Side-chain changes in a minibinder against a Cryptobacterium curtum protein

The target is a putative Se/S carrier protein-like domain-containing protein from Cryptobacterium curtum, or possibly one domain of it. Its sequence is: MSSAGSALHKEHLIVPFDSTTDALALQACAQRYGLVGRLIPIPRTLSAGCGMAWKEPVAHRSLLEATLAAENLEHSAIVQMRLR

The binder is a 66-residue minibinder with three helices and an acidic tail, starting as: SYKEIFKEIEEKVEKSGKPSLEGFYKALKKKAKQNPDSELAKEALKITEDVVKTFKNAKDDYDDDD

Structure prediction before any mutation:
Amino acid sequence: MSSAGSALHKEHLIVPFDSTTDALALQACAQRYGLVGRLIPIPRTLSAGCGMAWKEPVAHRSLLEATLAAENLEHSAIVQMRLR
Amino acid sequence: SYKEIFKEIEEKVEKSGKPSLEGFYKALKKKAKQNPDSELAKEALKITEDVVKTFKNAKDDYDDDD
């Protein structure tokens, strides 16, 4: 990628987790709900809880919020970031 | 449920003083070995193992390498 990496960096929703339980619980159900993201190490700029966050394309905001609510998962404030 | 298993393991790891994903994985693996008939424990272990592998293989470029 030649243009400062902008074509590879897209807006994502980042859901920081305080506990490993809630992070892994999301991973366990994500495919069933139609989420396409995955757990990642928390970006250095966010420093949170258990060091894990969920990365999801921004287009799935409503689906992501609905999943977190339906599974009653605790999380920190969702952040929108440009990531690879 | 997976959340109940994960919560049990997390509480045990927190009592050990320095919770980490690797410590969590080791504790869950022990639980699964001790409960070989529990399909839920086996599936929870697989989910956790996949996350551990992802983190080990991750070369995410949150920081610029150049």

The site includes a helical stretch of the target from Thr20 to Ala28, strand residues Arg38 to Pro41 and Met52, and nearby loops. All structures and binding outcomes here are computed by a model rather than measured. Each mutant is built on, and compared with, the best design so far.

Proline in place of Glu10 is predicted to make the binder neither tighter nor looser than the starting design, and is not kept. Glu10, in the first helix, hydrogen bonds to the backbone of target Thr20 and Thr21. Proline makes no lasting contact, but the binder's neighboring Glu11 now bonds to target Thr20 and rests against Ser19, which may compensate.

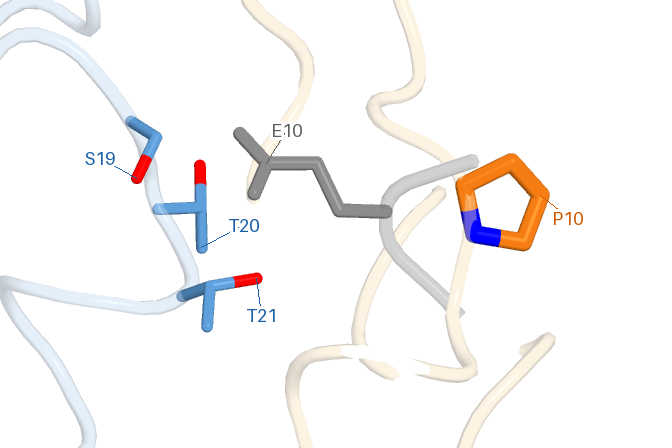
Proline in place of Glu10 near target Ser19, Thr20 and Thr21, with the old side chain gray, the new one orange and target residues blue. Here and below, any dashes link polar atoms that lie close in one sampled model; the description keeps to bonds found in a majority of the models.

The next mutant has leucine in place of Phe6 and valine in place of Phe55, and the computed verdict is destabilizing for binding. Position 6 loses target Ala25. Phe55 spans target Leu39, Ile40, Pro41 and Met52, whereas valine reaches only Pro41. Both smaller side chains cover less nonpolar surface, so either could be responsible.

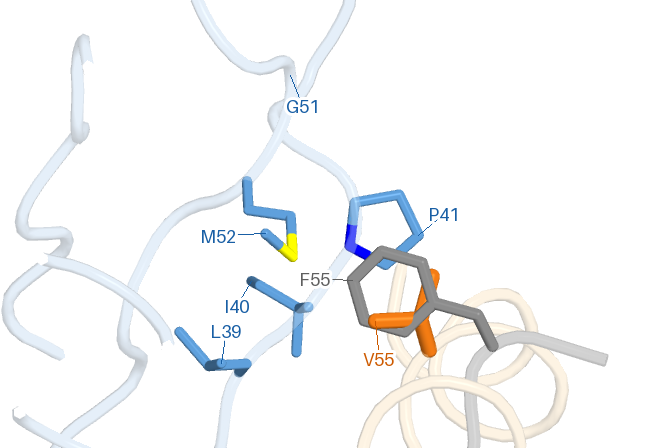
Valine in place of Phe55, beside target Leu39, Ile40, Pro41 and Met52.

With lysine in place of Phe24, aspartate in place of Thr54, leucine in place of Phe55 and asparagine in place of Asp61, predicted affinity moves downward. Leu55 keeps the ring's partners, and positions 54 and 61 have little contact to lose. Lys24 gives up target Leu24 and hydrogen bonds to Thr20 and Thr21, while binder Glu10 loses its hold on Thr20. The new polar bonds may come at the expense of existing ones.

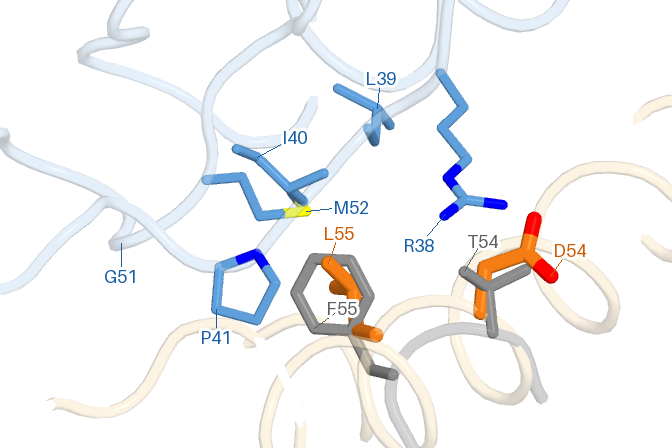
Leucine in place of Phe55 and aspartate in place of Thr54, along target Arg38 to Pro41 and Met52.

Given glutamate in place of Lys3 and isoleucine in place of Leu21, modelled engagement of the target wanes. Lys3 forms a salt bridge with target Asp22, bonds to the backbone of Asn72 and lies against Ala25 and Leu73. Glutamate loses all of these, plausibly because a negative charge suits this acidic patch poorly. Ile21 only grazes target Met52, which may also contribute.

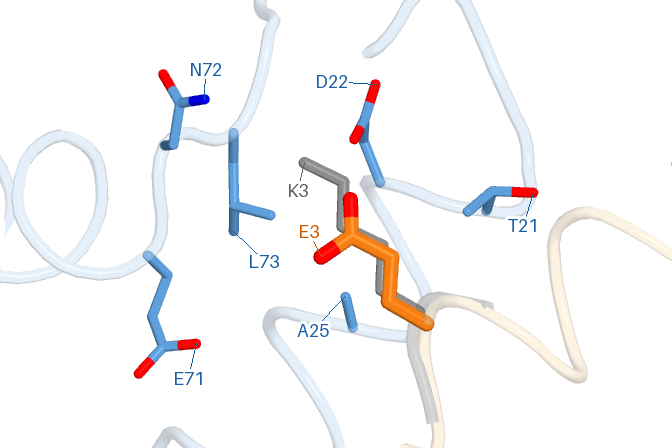
Glutamate in place of Lys3, near target Asp22, Glu71 and Asn72.

Methionine in place of Phe55 is expected to leave binding about as tight as before, and is not kept. Its flexible, nonpolar chain meets the same four target residues, so an aromatic ring seems unnecessary here. Binder Asp61 gains salt bridges to target Arg38 and Lys55 without evident benefit.

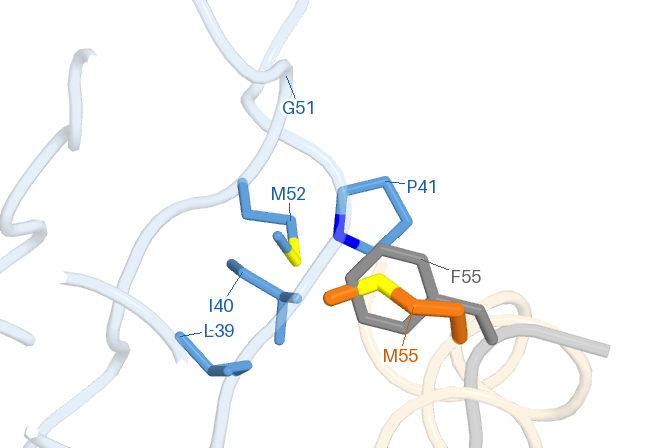
Methionine in place of Phe55, beside target Leu39 to Pro41 and Met52.

For glutamate in place of each of Lys3, Asp60 and Asp61, plus lysine in place of Glu10, the prediction is strongly destabilizing for binding. Glu3 sits near the like charge of target Glu71, and Lys10 touches target Thr21 without glutamate's hydrogen bonds. The two tail positions hardly meet the target, so the charge reversals in the first helix are the likelier cause.

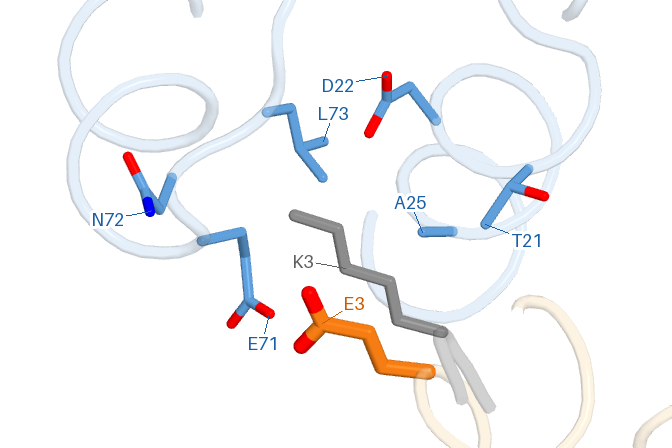
Glutamate in place of Lys3, with target Asp22, Glu71 and Leu73.

With leucine in place of Glu10 and isoleucine in place of Phe24, computed affinity falls. Ile24 still contacts target Thr20 and Leu24, but leucine's side chain cannot hydrogen bond and only brushes target Thr21. The backbones of binder Phe6 and Lys7 also lose their bonds to that threonine, suggesting that a small polar network comes apart.

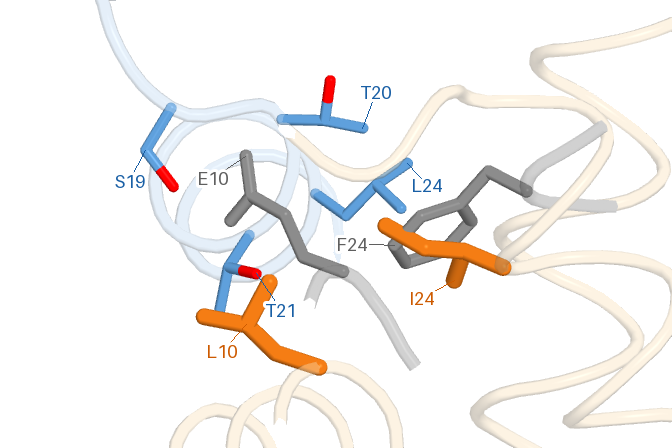
Leucine in place of Glu10 and isoleucine in place of Phe24, near target Thr20, Thr21 and Leu24.

A mutant with arginine in place of Lys3, tryptophan in place of Leu21, alanine in place of Asp60 and proline in place of Asp63 is predicted to engage the target more weakly. Arginine preserves the salt bridge to target Asp22 but not lysine's packing against Ala25 and Leu73. Pro63 trades a salt bridge with target Arg44 for contact with Leu83. Trp21 reaches more of the target and Ala60 skims it, apparently without offsetting those losses.

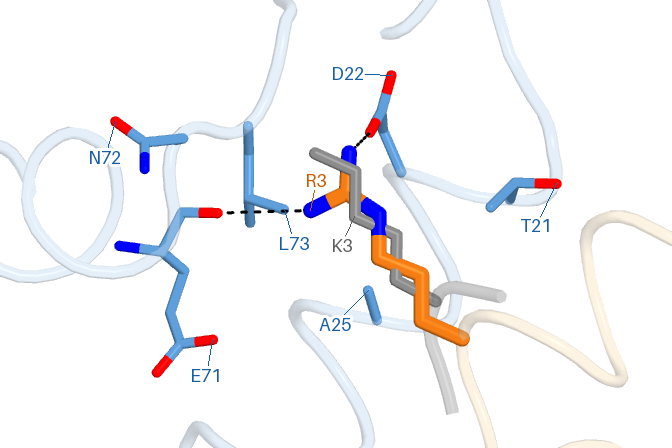
Arginine in place of Lys3, among target Asp22, Ala25, Glu71 and Leu73.

Alanine in place of Glu4, lysine in place of Glu49, methionine in place of Phe55 and asparagine in place of Asp65 together make a tighter binder in the model, and all four are carried forward. The contacts do not readily explain this. Positions 4, 49 and 65 have no steady partner, and Met55 alone is neutral, with the same Asp61 salt bridges that appear here. Binder Lys3 adds contact with target Thr21, and shedding negative charge might help, but no single change can be credited.

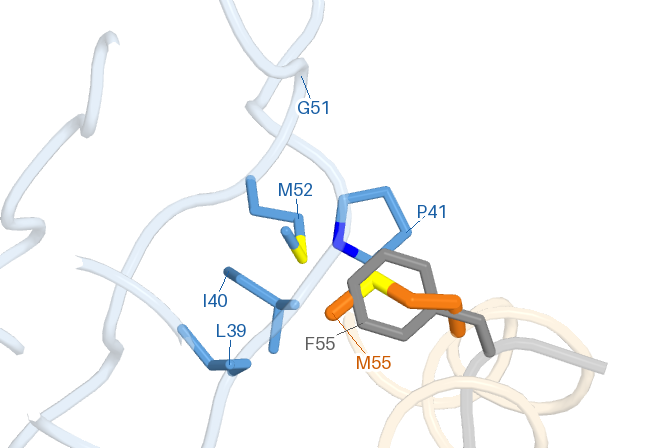
Methionine in place of Phe55, against target Leu39, Ile40, Pro41 and Met52.

The next changes are glutamine in place of Leu21, histidine in place of Phe24, proline in place of Asp64 and lysine in place of Asn65, and they are computed to destabilize binding. Gln21 still meets target Met52, and His24 still meets target Thr20 and Leu24, but polar groups may suit this largely nonpolar surface less well. Binder Glu10 also loses contacts with target Ser19 and Thr20. The tail changes alter only glancing contacts.

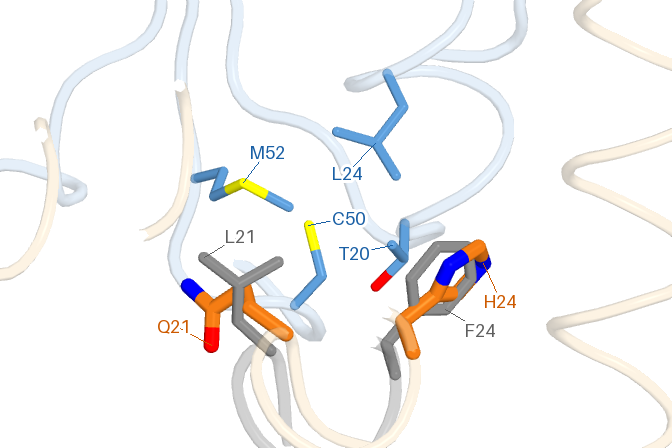
Histidine in place of Phe24 and glutamine in place of Leu21, near target Thr20, Leu24 and Met52.

With serine in place of Glu10, predicted affinity drops. In the best design so far, Glu10 hydrogen bonds to target Ser19, Thr20 and Thr21, whereas serine scarcely reaches Thr21. This single change suggests that polarity is not enough without glutamate's length or charge. Unlike the proline mutant, it brings no substitute bonds from binder Glu11, which may explain their different outcomes.

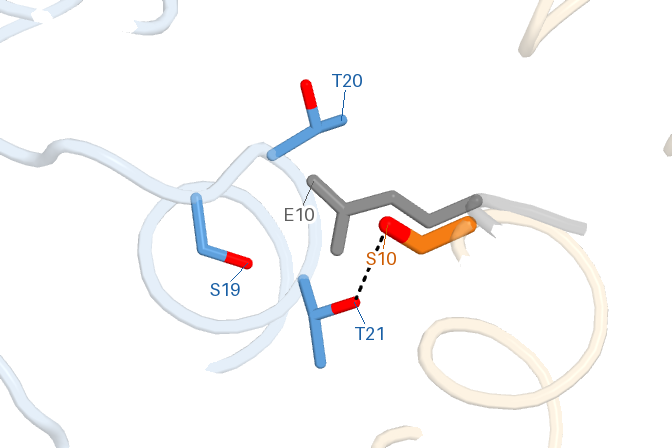
Serine in place of Glu10, facing target Ser19, Thr20 and Thr21.

Modelled engagement of the target persists essentially unchanged with aspartate in place of Ser38, and the change is not kept. Neither side chain at this binder loop position makes steady contact with the target.

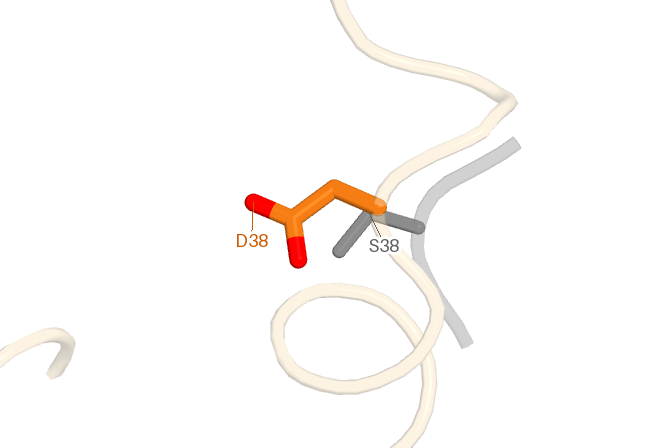
Aspartate in place of Ser38, with no target residue close enough to draw.

Phenylalanine in place of Tyr2, tyrosine in place of Phe6, tryptophan in place of Glu10 and asparagine in place of Ile47 are expected to make a looser binder. Phe2 and Tyr6 retain their packing partners, and Asn47 adds hydrogen bonds to target Leu24 and Gln27. However, positions 6 and 10 lose their hydrogen bonds, and binder Lys3 loses its packing. Disruption along the first helix probably outweighs the gains.

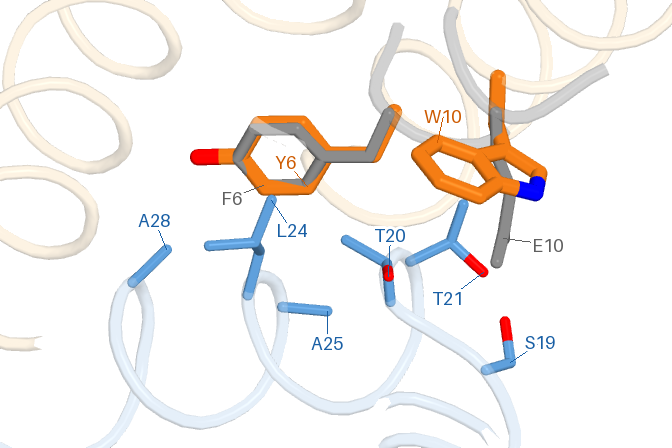
Tyrosine in place of Phe6 and tryptophan in place of Glu10, near target Thr20, Thr21, Leu24 and Ala25.

For leucine in place of Tyr2 and glycine in place of Asp60, the computed verdict is stabilizing for binding, and both are carried forward. Leu2 touches target Ala28 more lightly than tyrosine does, and Gly60 gives up a faint contact with target Arg84. Binder Asp63 gains packing against target Arg44, while the tail loses bonds to target Lys55 and Pro41. Glycine's flexibility may let the tail settle, but the contacts offer no clear explanation.

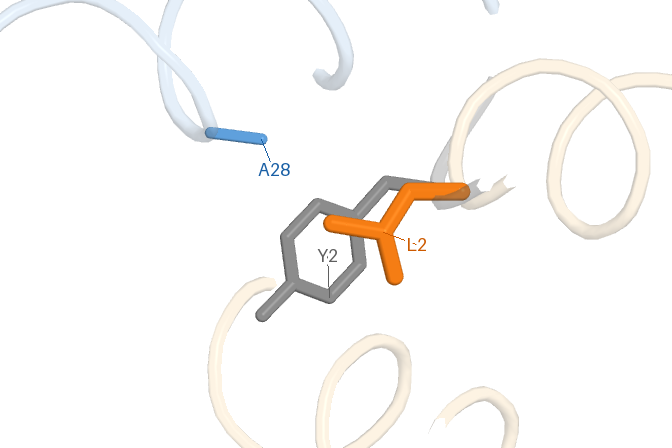
Leucine in place of Tyr2, beside target Ala28.

With alanine in place of Asp61, predicted affinity moves upward, and this mutant becomes the best design so far. The aspartate by now only grazes target Arg38 and Arg84, whereas alanine hydrogen bonds to Arg84 through its backbone. A small side chain may let the main chain approach more favorably.

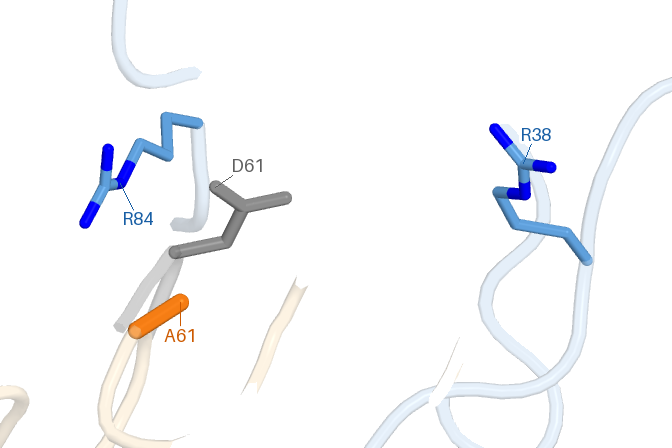
Alanine in place of Asp61, near target Arg38 and Arg84.

Given glutamate in place of Lys3, methionine in place of Glu10, histidine in place of Phe24 and asparagine in place of Asp63, modelled engagement wanes sharply. The mutant cannot be placed reliably on the target, so its contacts are unknown. Removing both the positive partner of target Asp22 and the carboxylate that bonds to Ser19 through Thr21 is a plausible cause.

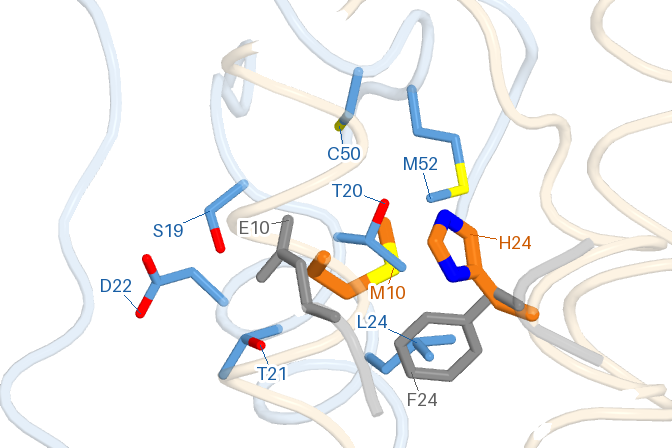
Methionine in place of Glu10 and histidine in place of Phe24, laid onto the earlier design's pose near target Thr20, Thr21, Leu24 and Met52.

Methionine in place of Leu2, leucine in place of Glu10, isoleucine in place of Thr54 and phenylalanine in place of Ala58 are predicted to make a much looser binder. Met2 rests on target Ala28 and Phe58 adds target Ile40, but Leu10 again forfeits the hydrogen bonds and Ile54 barely reaches target Arg38. The tail also loses bonds to target Arg84 and Lys55, so the damage may be spread across the interface.

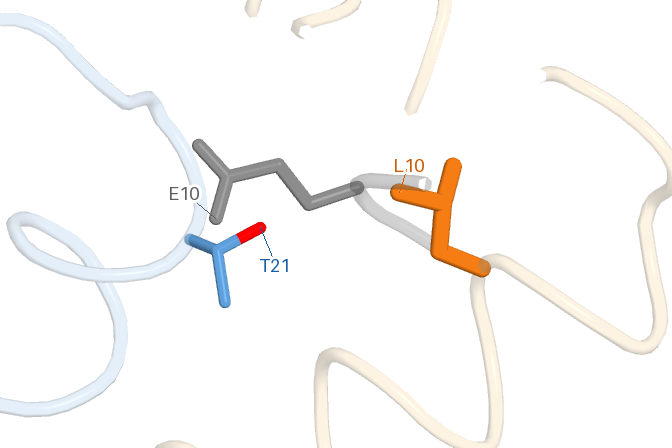
Leucine in place of Glu10 near target Thr21, with the old binder laid onto the new pose.

The best design overall is the mutant that introduces Ala61, and it is predicted to bind far better than the start. It also carries Leu2, Ala4, Lys49, Met55, Gly60 and Asn65. Its sequence is: SLKAIFKEIEEKVEKSGKPSLEGFYKALKKKAKQNPDSELAKEALKITKDVVKTMKNAKGAYDDND

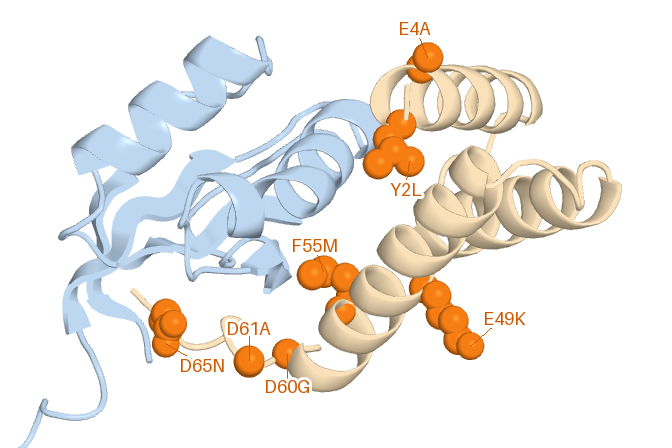
The final complex, with the target pale blue, the binder pale orange and side chains that differ from the start as orange spheres.

Against this target, the predictions favor a first helix with lysine at position 3, combining charge and packing near target Asp22, and glutamate at position 10, bonding to target Ser19 through Thr21. They favor nonpolar side chains across the middle: binder Phe6, Phe24, Ile47 and Val51 on the target helix, binder Leu21 on target Met52, and methionine or phenylalanine at position 55 over the strands. In the tail, they favor alanine over aspartate at position 61, next to binder Tyr62, which lies against target Ile40, Pro41, Pro43 and Leu83. They disfavor losing the hydrogen bonds of position 10 without a substitute. On the less certain evidence of combined changes, they also disfavor a negative charge at position 3, polar residues at 21 and 24, and side chains at 6 and 55 too small to cover their patches.